Nanobody design against a UTRA domain-containing protein from Micrococcales

The starting design is a 115-residue nanobody, modelled against one face of a UTRA domain-containing protein from Micrococcales. All structures here, and the effect of every sequence change, are inferred from computer prediction rather than measured.

Target: MVRRENWYFADDEPMQQGVTYIPSEVAEGTPLADSADMGKGSLYARFADRGYVIASIREEVSARMPGPDEARRLHIPDGIPVLEVLHTGIDTAGRPFEVTRFVMRADYNAVQYTMPINEEGAK

Starting nanobody: QVQLVESGGGLVQAGGSLRLSCAASGFLRDAFVSAWYRQAPGKEREWVAAIIGIGGETKYADSVKGRFTISRDNAKNTVYLQMNSLKPEDTAVYYCYVIGRGEYWGQGTQVTVSA

Folding the sequences together gives this model.
């Protein structure tokens, strides 16, 4: 398993942390296994180079109070909750191939959805 | 550490059913994805089914859709694969797989489907 940690800042203040878990079989023999430098393109471009073509993303969003370590690392004031997002990349075969946990200061972040209504997406 | 132990494999005639179980020694609640893979002799290991996240959405490989059902019992730390309408081509070693804060494989259970 490859574990990649990413930090996101606003004006030098940490505002969210993401931790991506990549199955060993997906990461094997690629830059994903050992490089912080993803090169040009997105993480999904690197997955596509390996034959894992993204078809959908599944996200589960929840709110909770931060643990002490999270509050310290994200500089979270008392009384400020976090948003937790469990993100799963799913390939064209329906196989989950990448999972990411985001922890976001709720005072700096929002999660937004726009859901078009059309017959091609209706099921 | 989490250990995964598969059970429920065996020999069955074509058209028959088996239920595989995967018992975890740790909490599956930290797992984002629980899945079943299978490997036939001389073939690459292939994904069969997955159950994803707390909401428990299920996904299946095309070859098993409508015949296999993945499910999870969080109270028992167990993942199941119900296999119906079995075919000789379903013959394989079936592996339980879990990924979340760690990546874990079971040792596998043999399923043999005779004509």
């Amino acid at each position: 398993m490859v574990r990649r940690e990413n930090w996101y800042f606003a004006d030098d203040e940490p505002m969210q942390q993401g931790v991506t878990y990549i199955p060993s079989e997906v990461a094997e023999g690629t830059p994903l296994a050992d490089s912080a430098d993803m090169g040009k393109g997105s993480l999904y471009a690197r997955f596509a180079d390996r034959g894992y073509v993204i078809a959908s993303i599944r996200e589960e969003v929840s709110a909770r109070m931060p643990g002490p370590d999270e509050a310290r690392r994200l500089h979270i004031p008392d009384g400020i909750p976090v948003l937790e997002v469990l993100h799963t990349g799913i390939d064209t075969a329906g196989r989950p191939f990448e999972v990411t946990r985001f922890v976001m200061r709720a005072d700096y972040n929002a999660v937004q959805y726009t859901m078009p209504i059309n017959e091609e997406g209706a099921k | 550490q989490v250990q995964l132990v598969e059970s429920g494999g065996g020999l069955v005639q074509a058209g028959g059913s088996l239920r595989l179980s995967c018992a975890a020694s740790g909490f599956l609640r930290d797992a984002f994805v629980s899945a079943w893979y299978r490997q036939a002799p001389g073939k690459e290991r292939e994904w069969v089914a997955a159950i994803i996240g707390i909401g428990g959405e299920t996904k299946y490989a095309d070859s098993v859709k409508g015949r296999f059902t993945i499910s999870r019992d969080n109270a028992k730390n167990t993942v199941y694969l119900q296999m119906n309408s079995l075919k000789p081509e379903d013959t394989a070693v079936y592996y339980c797989y879990v990924i979340g804060r760690g990546e874990y494989w079971g040792q596998g259970t043999q399923v043999t489907v005779s004509a």

Numbering runs sequentially along each chain and follows no antibody scheme. The nanobody lies across the target's strands and adjoining loops. Its CDR1 residue Phe32 packs against target Tyr21, Leu86, Val99 and Arg101, while its Val33, Trp47 and Ala50 gather around target Pro96. CDR2 makes backbone hydrogen bonds to target Arg58 and Glu60, and its Glu57 forms a salt bridge with that arginine. CDR3 reaches target Met1, Tyr21, Pro23 and Ser24, and brings the nanobody's own Arg101 near target Arg101.

Each mutant is compared with the parent, meaning the best design so far. Replacements always refer to the nanobody.

Mutant 1. I99L alters a CDR3 isoleucine that packs against target Met1, Tyr21 and Pro23. Predicted affinity increases, and this mutant becomes the parent. Leucine keeps Met1 and Pro23 but gives up Tyr21, and nanobody Ile54 loses touch with target Leu86. Lost contacts do not explain a gain, though a side chain that branches farther from the backbone may fit this hydrophobic spot more easily.

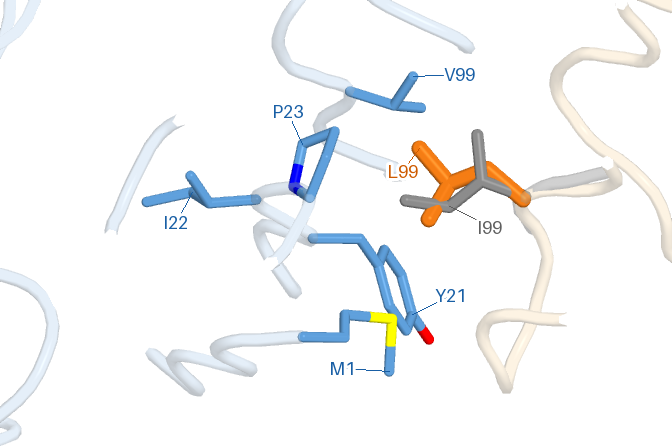
I99L beside target Met1, Tyr21 and Pro23, with the old side chain gray, the new one orange and target residues blue. These views use one predicted model apiece and draw its polar contacts as dashes; some don't hold up in repeat predictions, and the text doesn't count them.

Mutant 2. G100V adds a side chain at a CDR3 glycine that only grazes target Met1 and Tyr21. Computed binding goes down, so glycine stays. The valine finds no steady partner, and neighboring Leu99 shifts from target Pro23 to Tyr21. A residue branched at the beta carbon may restrict the loop's shape while offering the target nothing.

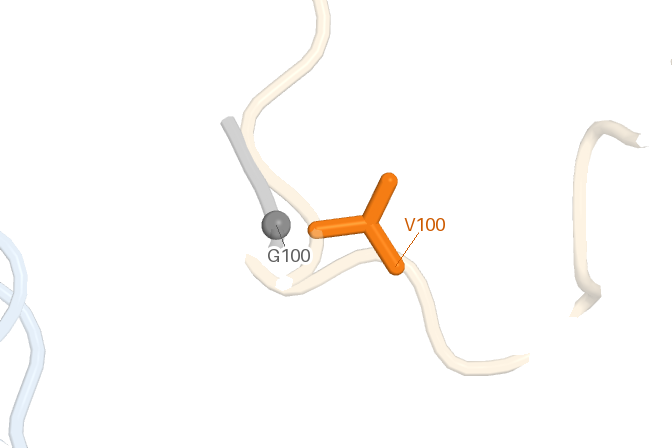
G100V, with no target residue near enough to be drawn.

Mutant 3. L99T puts a small polar residue in place of the leucine resting on target Met1 and Pro23. The replacement is predicted to destabilize the complex and is dropped. Threonine touches target Val99 instead, nanobody Phe32 loses target Tyr21 and Arg101, and nanobody Glu103 loses its hydrogen bond to the Met1 backbone. Threonine is probably too short and polar to hold this part of the interface.

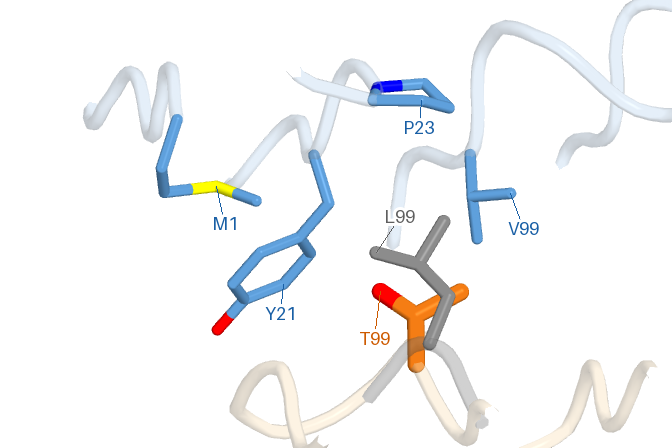
L99T with target Met1, Tyr21, Pro23 and Val99.

Mutant 4. F32H, Y97F and E103D are made together. Phe32 lies on target Tyr21, Leu86, Val99 and Arg101, Tyr97 brushes target Pro23, and Glu103 hydrogen-bonds to target Ser24 and the Met1 backbone. Predicted affinity decreases sharply, and the parent stands. The mutant cannot be placed on the target with confidence, so its contacts are unknown. A more polar ring at 32 or a shorter acid at 103 could be responsible, but the three effects cannot be separated.

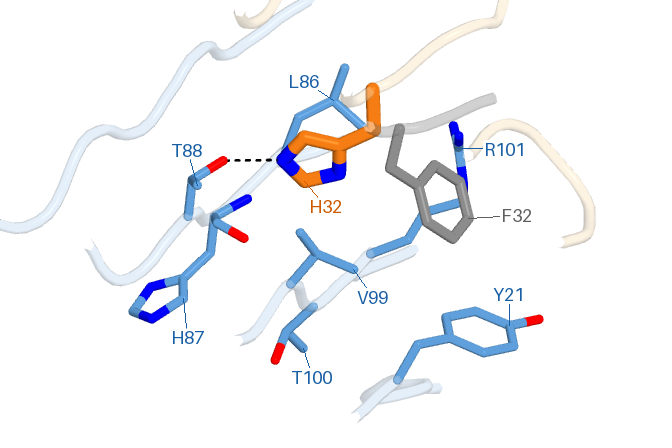
F32H with target Tyr21, Leu86, Val99 and Arg101.

Mutant 5. I54R and R101E change CDR2 and CDR3. Ile54 makes a backbone hydrogen bond to target Glu60, while nanobody Arg101 has only glancing contact with target Met1 and Tyr21. Computed binding goes up, and both replacements pass into the parent. Arg54 simply keeps the backbone bond. Glu101 forms a salt bridge with target Arg101 and both packs against and hydrogen-bonds to target Tyr21. Placing an acid opposite a basic residue is the likelier source of the gain, although neither replacement is tested alone.

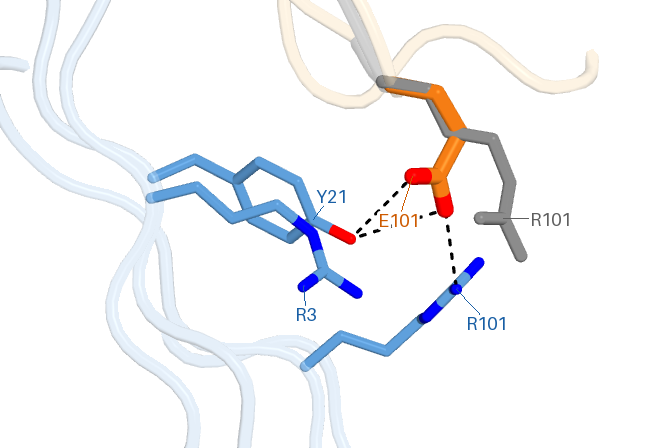
R101E with target Arg3, Tyr21 and Arg101.

Mutant 6. I52V, R54Y and G55K all fall in CDR2. Ile52 packs on target Arg58, Thr88 and Pro96, and Arg54 and Gly55 each make a backbone hydrogen bond to target Glu60. The set is predicted to stabilize the complex, giving a new parent. Val52 keeps the same partners, and both backbone bonds survive. Tyr54 adds packing on target Glu84 and Leu86 and a hydrogen bond to Glu84, while Lys55 lies against Glu60. The gain plausibly comes from covering more of these strands with side chains suited to their acidic and hydrophobic residues.

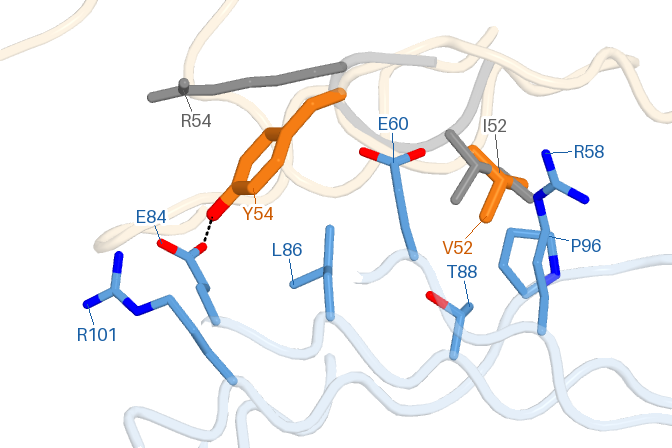
I52V and R54Y with target Arg58, Glu60, Glu84, Leu86, Thr88 and Pro96.

Mutant 7. G100N returns to the glycine at the fringe of target Met1 and Tyr21. Predicted affinity is essentially unchanged, and the parent is kept. Asparagine is just as peripheral, although nanobody Leu99 loses target Pro23 and Glu101 loses its hydrogen bond to target Tyr21. Glycine thus seems dispensable, and asparagine may accept a backbone shape that valine resists.

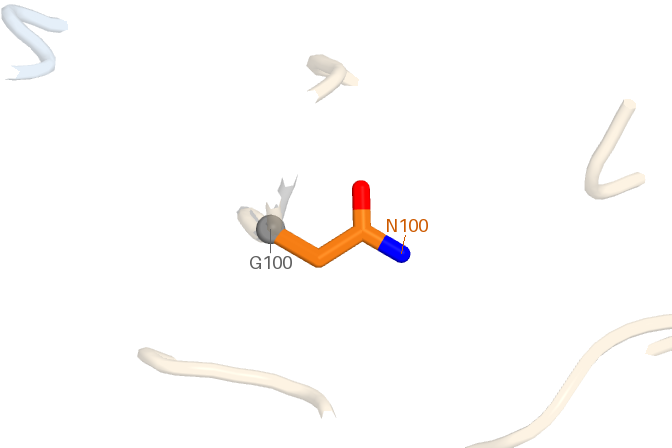
G100N, which has no target residue close enough to show.

Mutant 8. F32Y and Y54P alter two aromatic residues. Phe32 contacts target Tyr21, Leu86, Val99 and Arg101, and Tyr54 engages target Glu60, Glu84 and Leu86. Computed binding goes down steeply, and neither is kept. Tyr32 retains all but the arginine. Pro54 merely packs on Glu60, losing both hydrogen bonds and the contacts with Glu84 and Leu86. Proline has no backbone NH to donate, which makes it the stronger suspect, though Tyr32 may contribute.

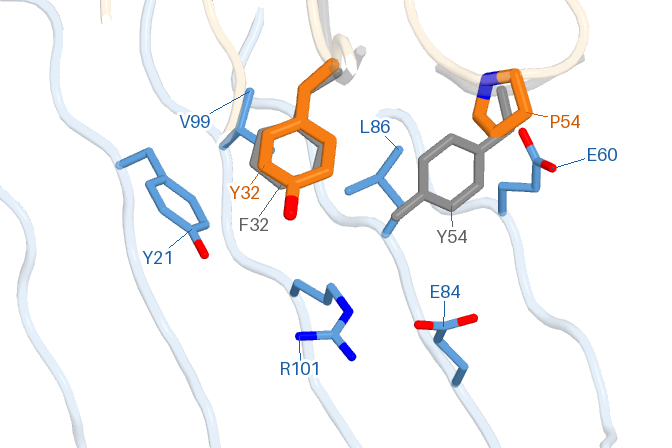
F32Y and Y54P with target Tyr21, Glu60, Glu84, Leu86, Val99 and Arg101.

Mutant 9. V52F, Y54F and E101T are combined. Val52 sits on target Arg58, Thr88 and Pro96, Tyr54 hydrogen-bonds to target Glu84, and Glu101 in this parent forms salt bridges with target Arg3 and Arg101. Predicted affinity decreases, so the parent remains. Both phenylalanines keep the earlier packing, but the Glu84 hydrogen bond disappears and Thr101 makes no salt bridge. Nanobody Asp30 pairs with target Arg101 instead, apparently too little to offset the lost polar contacts.

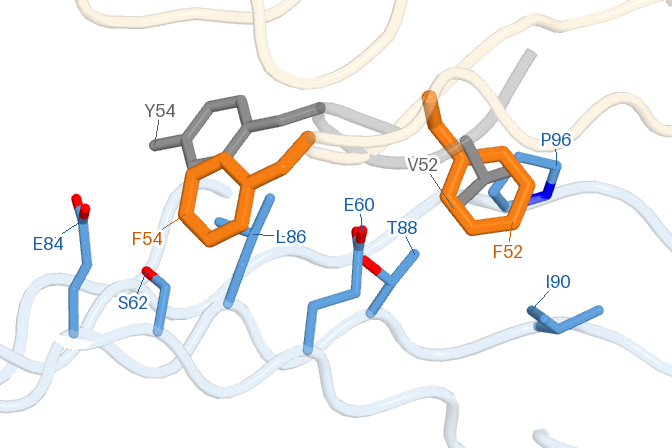
V52F and Y54F with target Glu60, Glu84, Leu86, Thr88 and Pro96.

Mutant 10. Y54I and G100R replace the tyrosine lying on target Glu84 and Leu86 and the glycine near target Met1 and Tyr21. The pair is predicted to destabilize the complex and is set aside. Ile54 keeps Leu86 and the backbone bond to target Glu60 but loses Glu84. Arg100 hardly reaches the target, and nanobody Glu101 and Glu103 lose hydrogen bonds to target Tyr21 and Met1, respectively. Either loop could account for the decline.

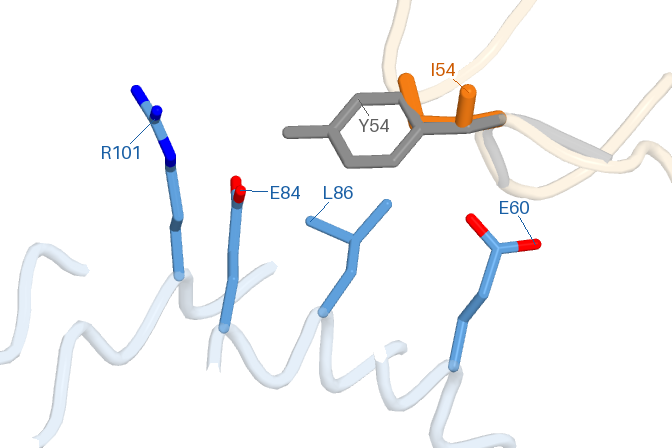
Y54I with target Glu60, Glu84 and Leu86.

Mutant 11. Y54R, K55S and L99I act on three packing residues: Tyr54 on target Glu84 and Leu86, Lys55 on target Glu60, and Leu99 on target Met1 and Pro23. Computed binding goes down by a wide margin, leaving the parent in place. Arg54 holds only its backbone bond, Ser55 hydrogen-bonds to target Arg58 and Glu60, and Ile99 keeps leucine's partners. The serine's new bonds apparently cannot make up for lost CDR2 packing and a return to isoleucine, already the less favored residue at 99.

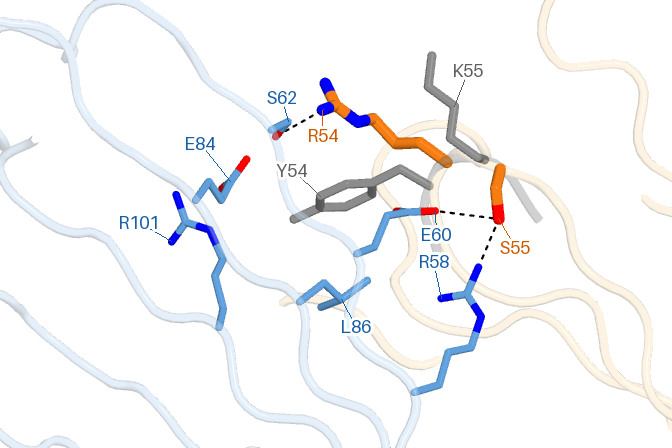
Y54R and K55S with target Arg58, Glu60, Glu84 and Leu86.

Mutant 12. K59L and E101F exchange two charges for hydrophobic groups. Lys59 skims target Ile90 and Gly94, while Glu101 binds target Arg3, Arg101 and Tyr21. Predicted affinity decreases, and both are discarded. Leu59 packs on target Ile90 and Pro96, and Phe101 still lies against Tyr21, but the salt bridges and the hydrogen bond are gone. The added packing seems a poor trade for charge pairing.

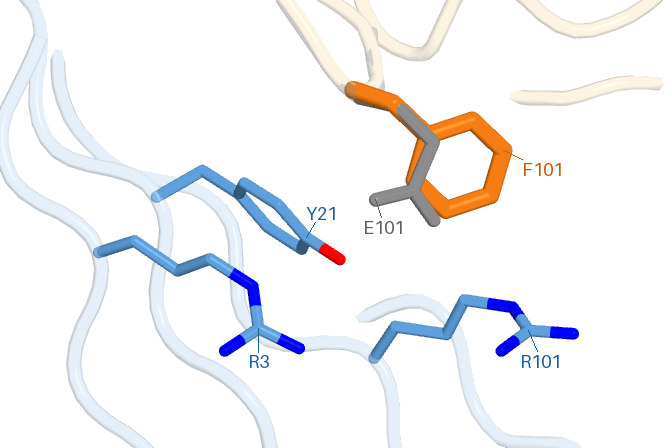
E101F with target Arg3, Tyr21 and Arg101.

Mutant 13. Y54I, L99I and E101R restore three starting residues. They displace the tyrosine on target Glu84 and Leu86, the leucine on target Met1 and Pro23, and the glutamate paired with target Arg3 and Arg101. A large destabilization of the complex is predicted, and the parent is retained. Ile54 loses Glu84, Ile99 adds target Tyr21, and nanobody Arg101 again sits near target Arg101. Repulsion in place of two salt bridges probably explains part of the drop.

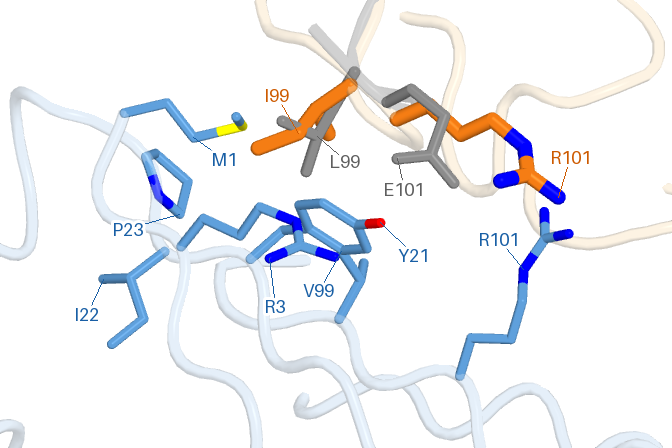
L99I and E101R with target Met1, Arg3, Tyr21, Pro23 and Arg101.

Mutant 14. Y54I comes with G56P and Y97L. Tyr54 covers target Glu84 and Leu86, whereas Gly56 and Tyr97 only brush target Glu60 and Pro23, respectively. Computed binding goes down markedly, so none is carried forward. Ile54 keeps just its backbone bond to Glu60, Pro56 grazes target Arg58, and Leu97 has no lasting contact. Beyond the loss of the tyrosine's contacts, proline may distort CDR2, or Tyr97 may support the nanobody's own structure.

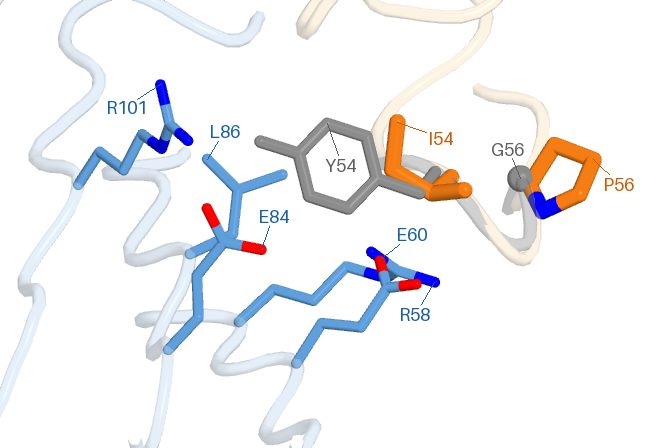
Y54I and G56P with target Arg58, Glu60, Glu84 and Leu86.

Mutant 15. G102L enlarges a CDR3 glycine that makes marginal contact with target Met1. Predicted affinity holds about level, and the parent keeps glycine. The leucine is equally marginal, though nanobody Leu99 picks up target Val99. The position probably lies too far toward the rim for bulk to matter.

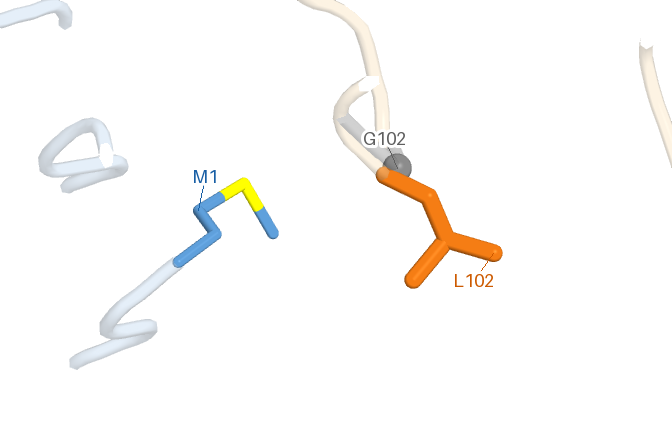
G102L with target Met1.

Mutant 16. V52I adds a carbon to the valine on target Arg58, Thr88 and Pro96. Computed binding shows no appreciable change, so valine stays. Isoleucine keeps those partners and adds target Ile90 and a backbone hydrogen bond to Arg58. Since the two residues perform alike, the gain in mutant 6 probably belongs to positions 54 and 55.

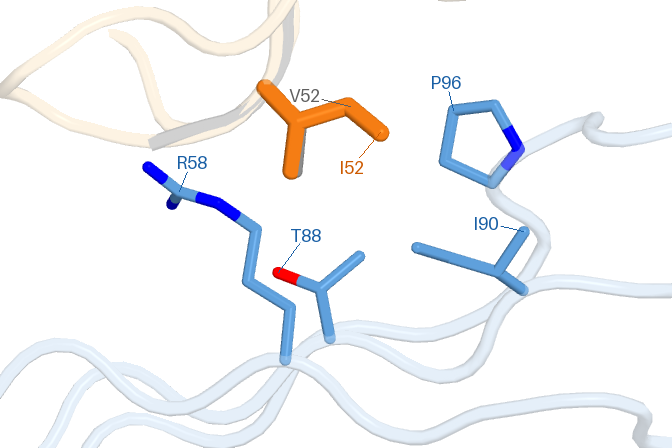
V52I with target Arg58, Thr88, Ile90 and Pro96.

The best design overall is mutant 6, which differs from the start by I52V, I54Y, G55K, I99L and R101E. Its predicted affinity is far higher than the starting design's, and its interface is modelled with confidence.

Final nanobody: QVQLVESGGGLVQAGGSLRLSCAASGFLRDAFVSAWYRQAPGKEREWVAAIVGYKGETKYADSVKGRFTISRDNAKNTVYLQMNSLKPEDTAVYYCYVLGEGEYWGQGTQVTVSA

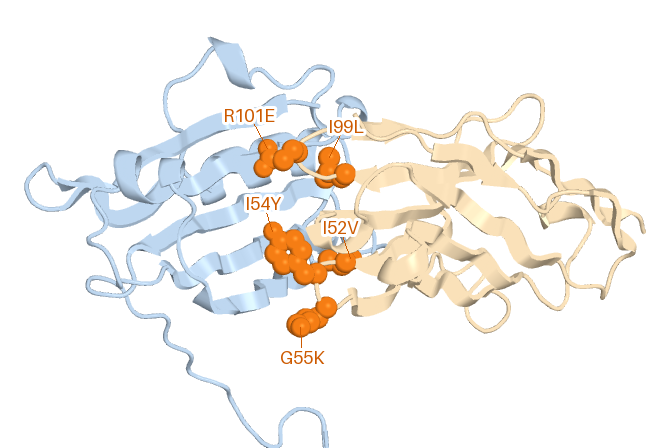
The whole final complex, with the target pale blue, the nanobody pale orange and side chains that differ from the start as orange spheres.

Against this target, the predictions favor a hydrophobic center flanked by matched polar groups. Nanobody Phe32 covers the patch around target Tyr21, Leu86 and Val99, while Val33, Trp47, Ala50 and a valine or isoleucine at 52 surround target Pro96. In CDR2, the favored arrangement has tyrosine at 54 reaching target Glu84 and Leu86, lysine at 55 along target Glu60, backbone hydrogen bonds from both to Glu60, and Glu57 paired with target Arg58. In CDR3, it has leucine at 99 on target Met1 and Pro23, glutamate at 101 facing target Arg3 and Arg101, and Glu103 bonded to target Met1 and Ser24.

The predictions disfavor threonine or isoleucine at 99 and valine at 100, and show no benefit from larger side chains at 100 or 102. They also argue against changing Phe32, giving up Tyr54, putting proline in CDR2, or making position 101 neutral or positive, although that evidence comes from mutants with several replacements at once.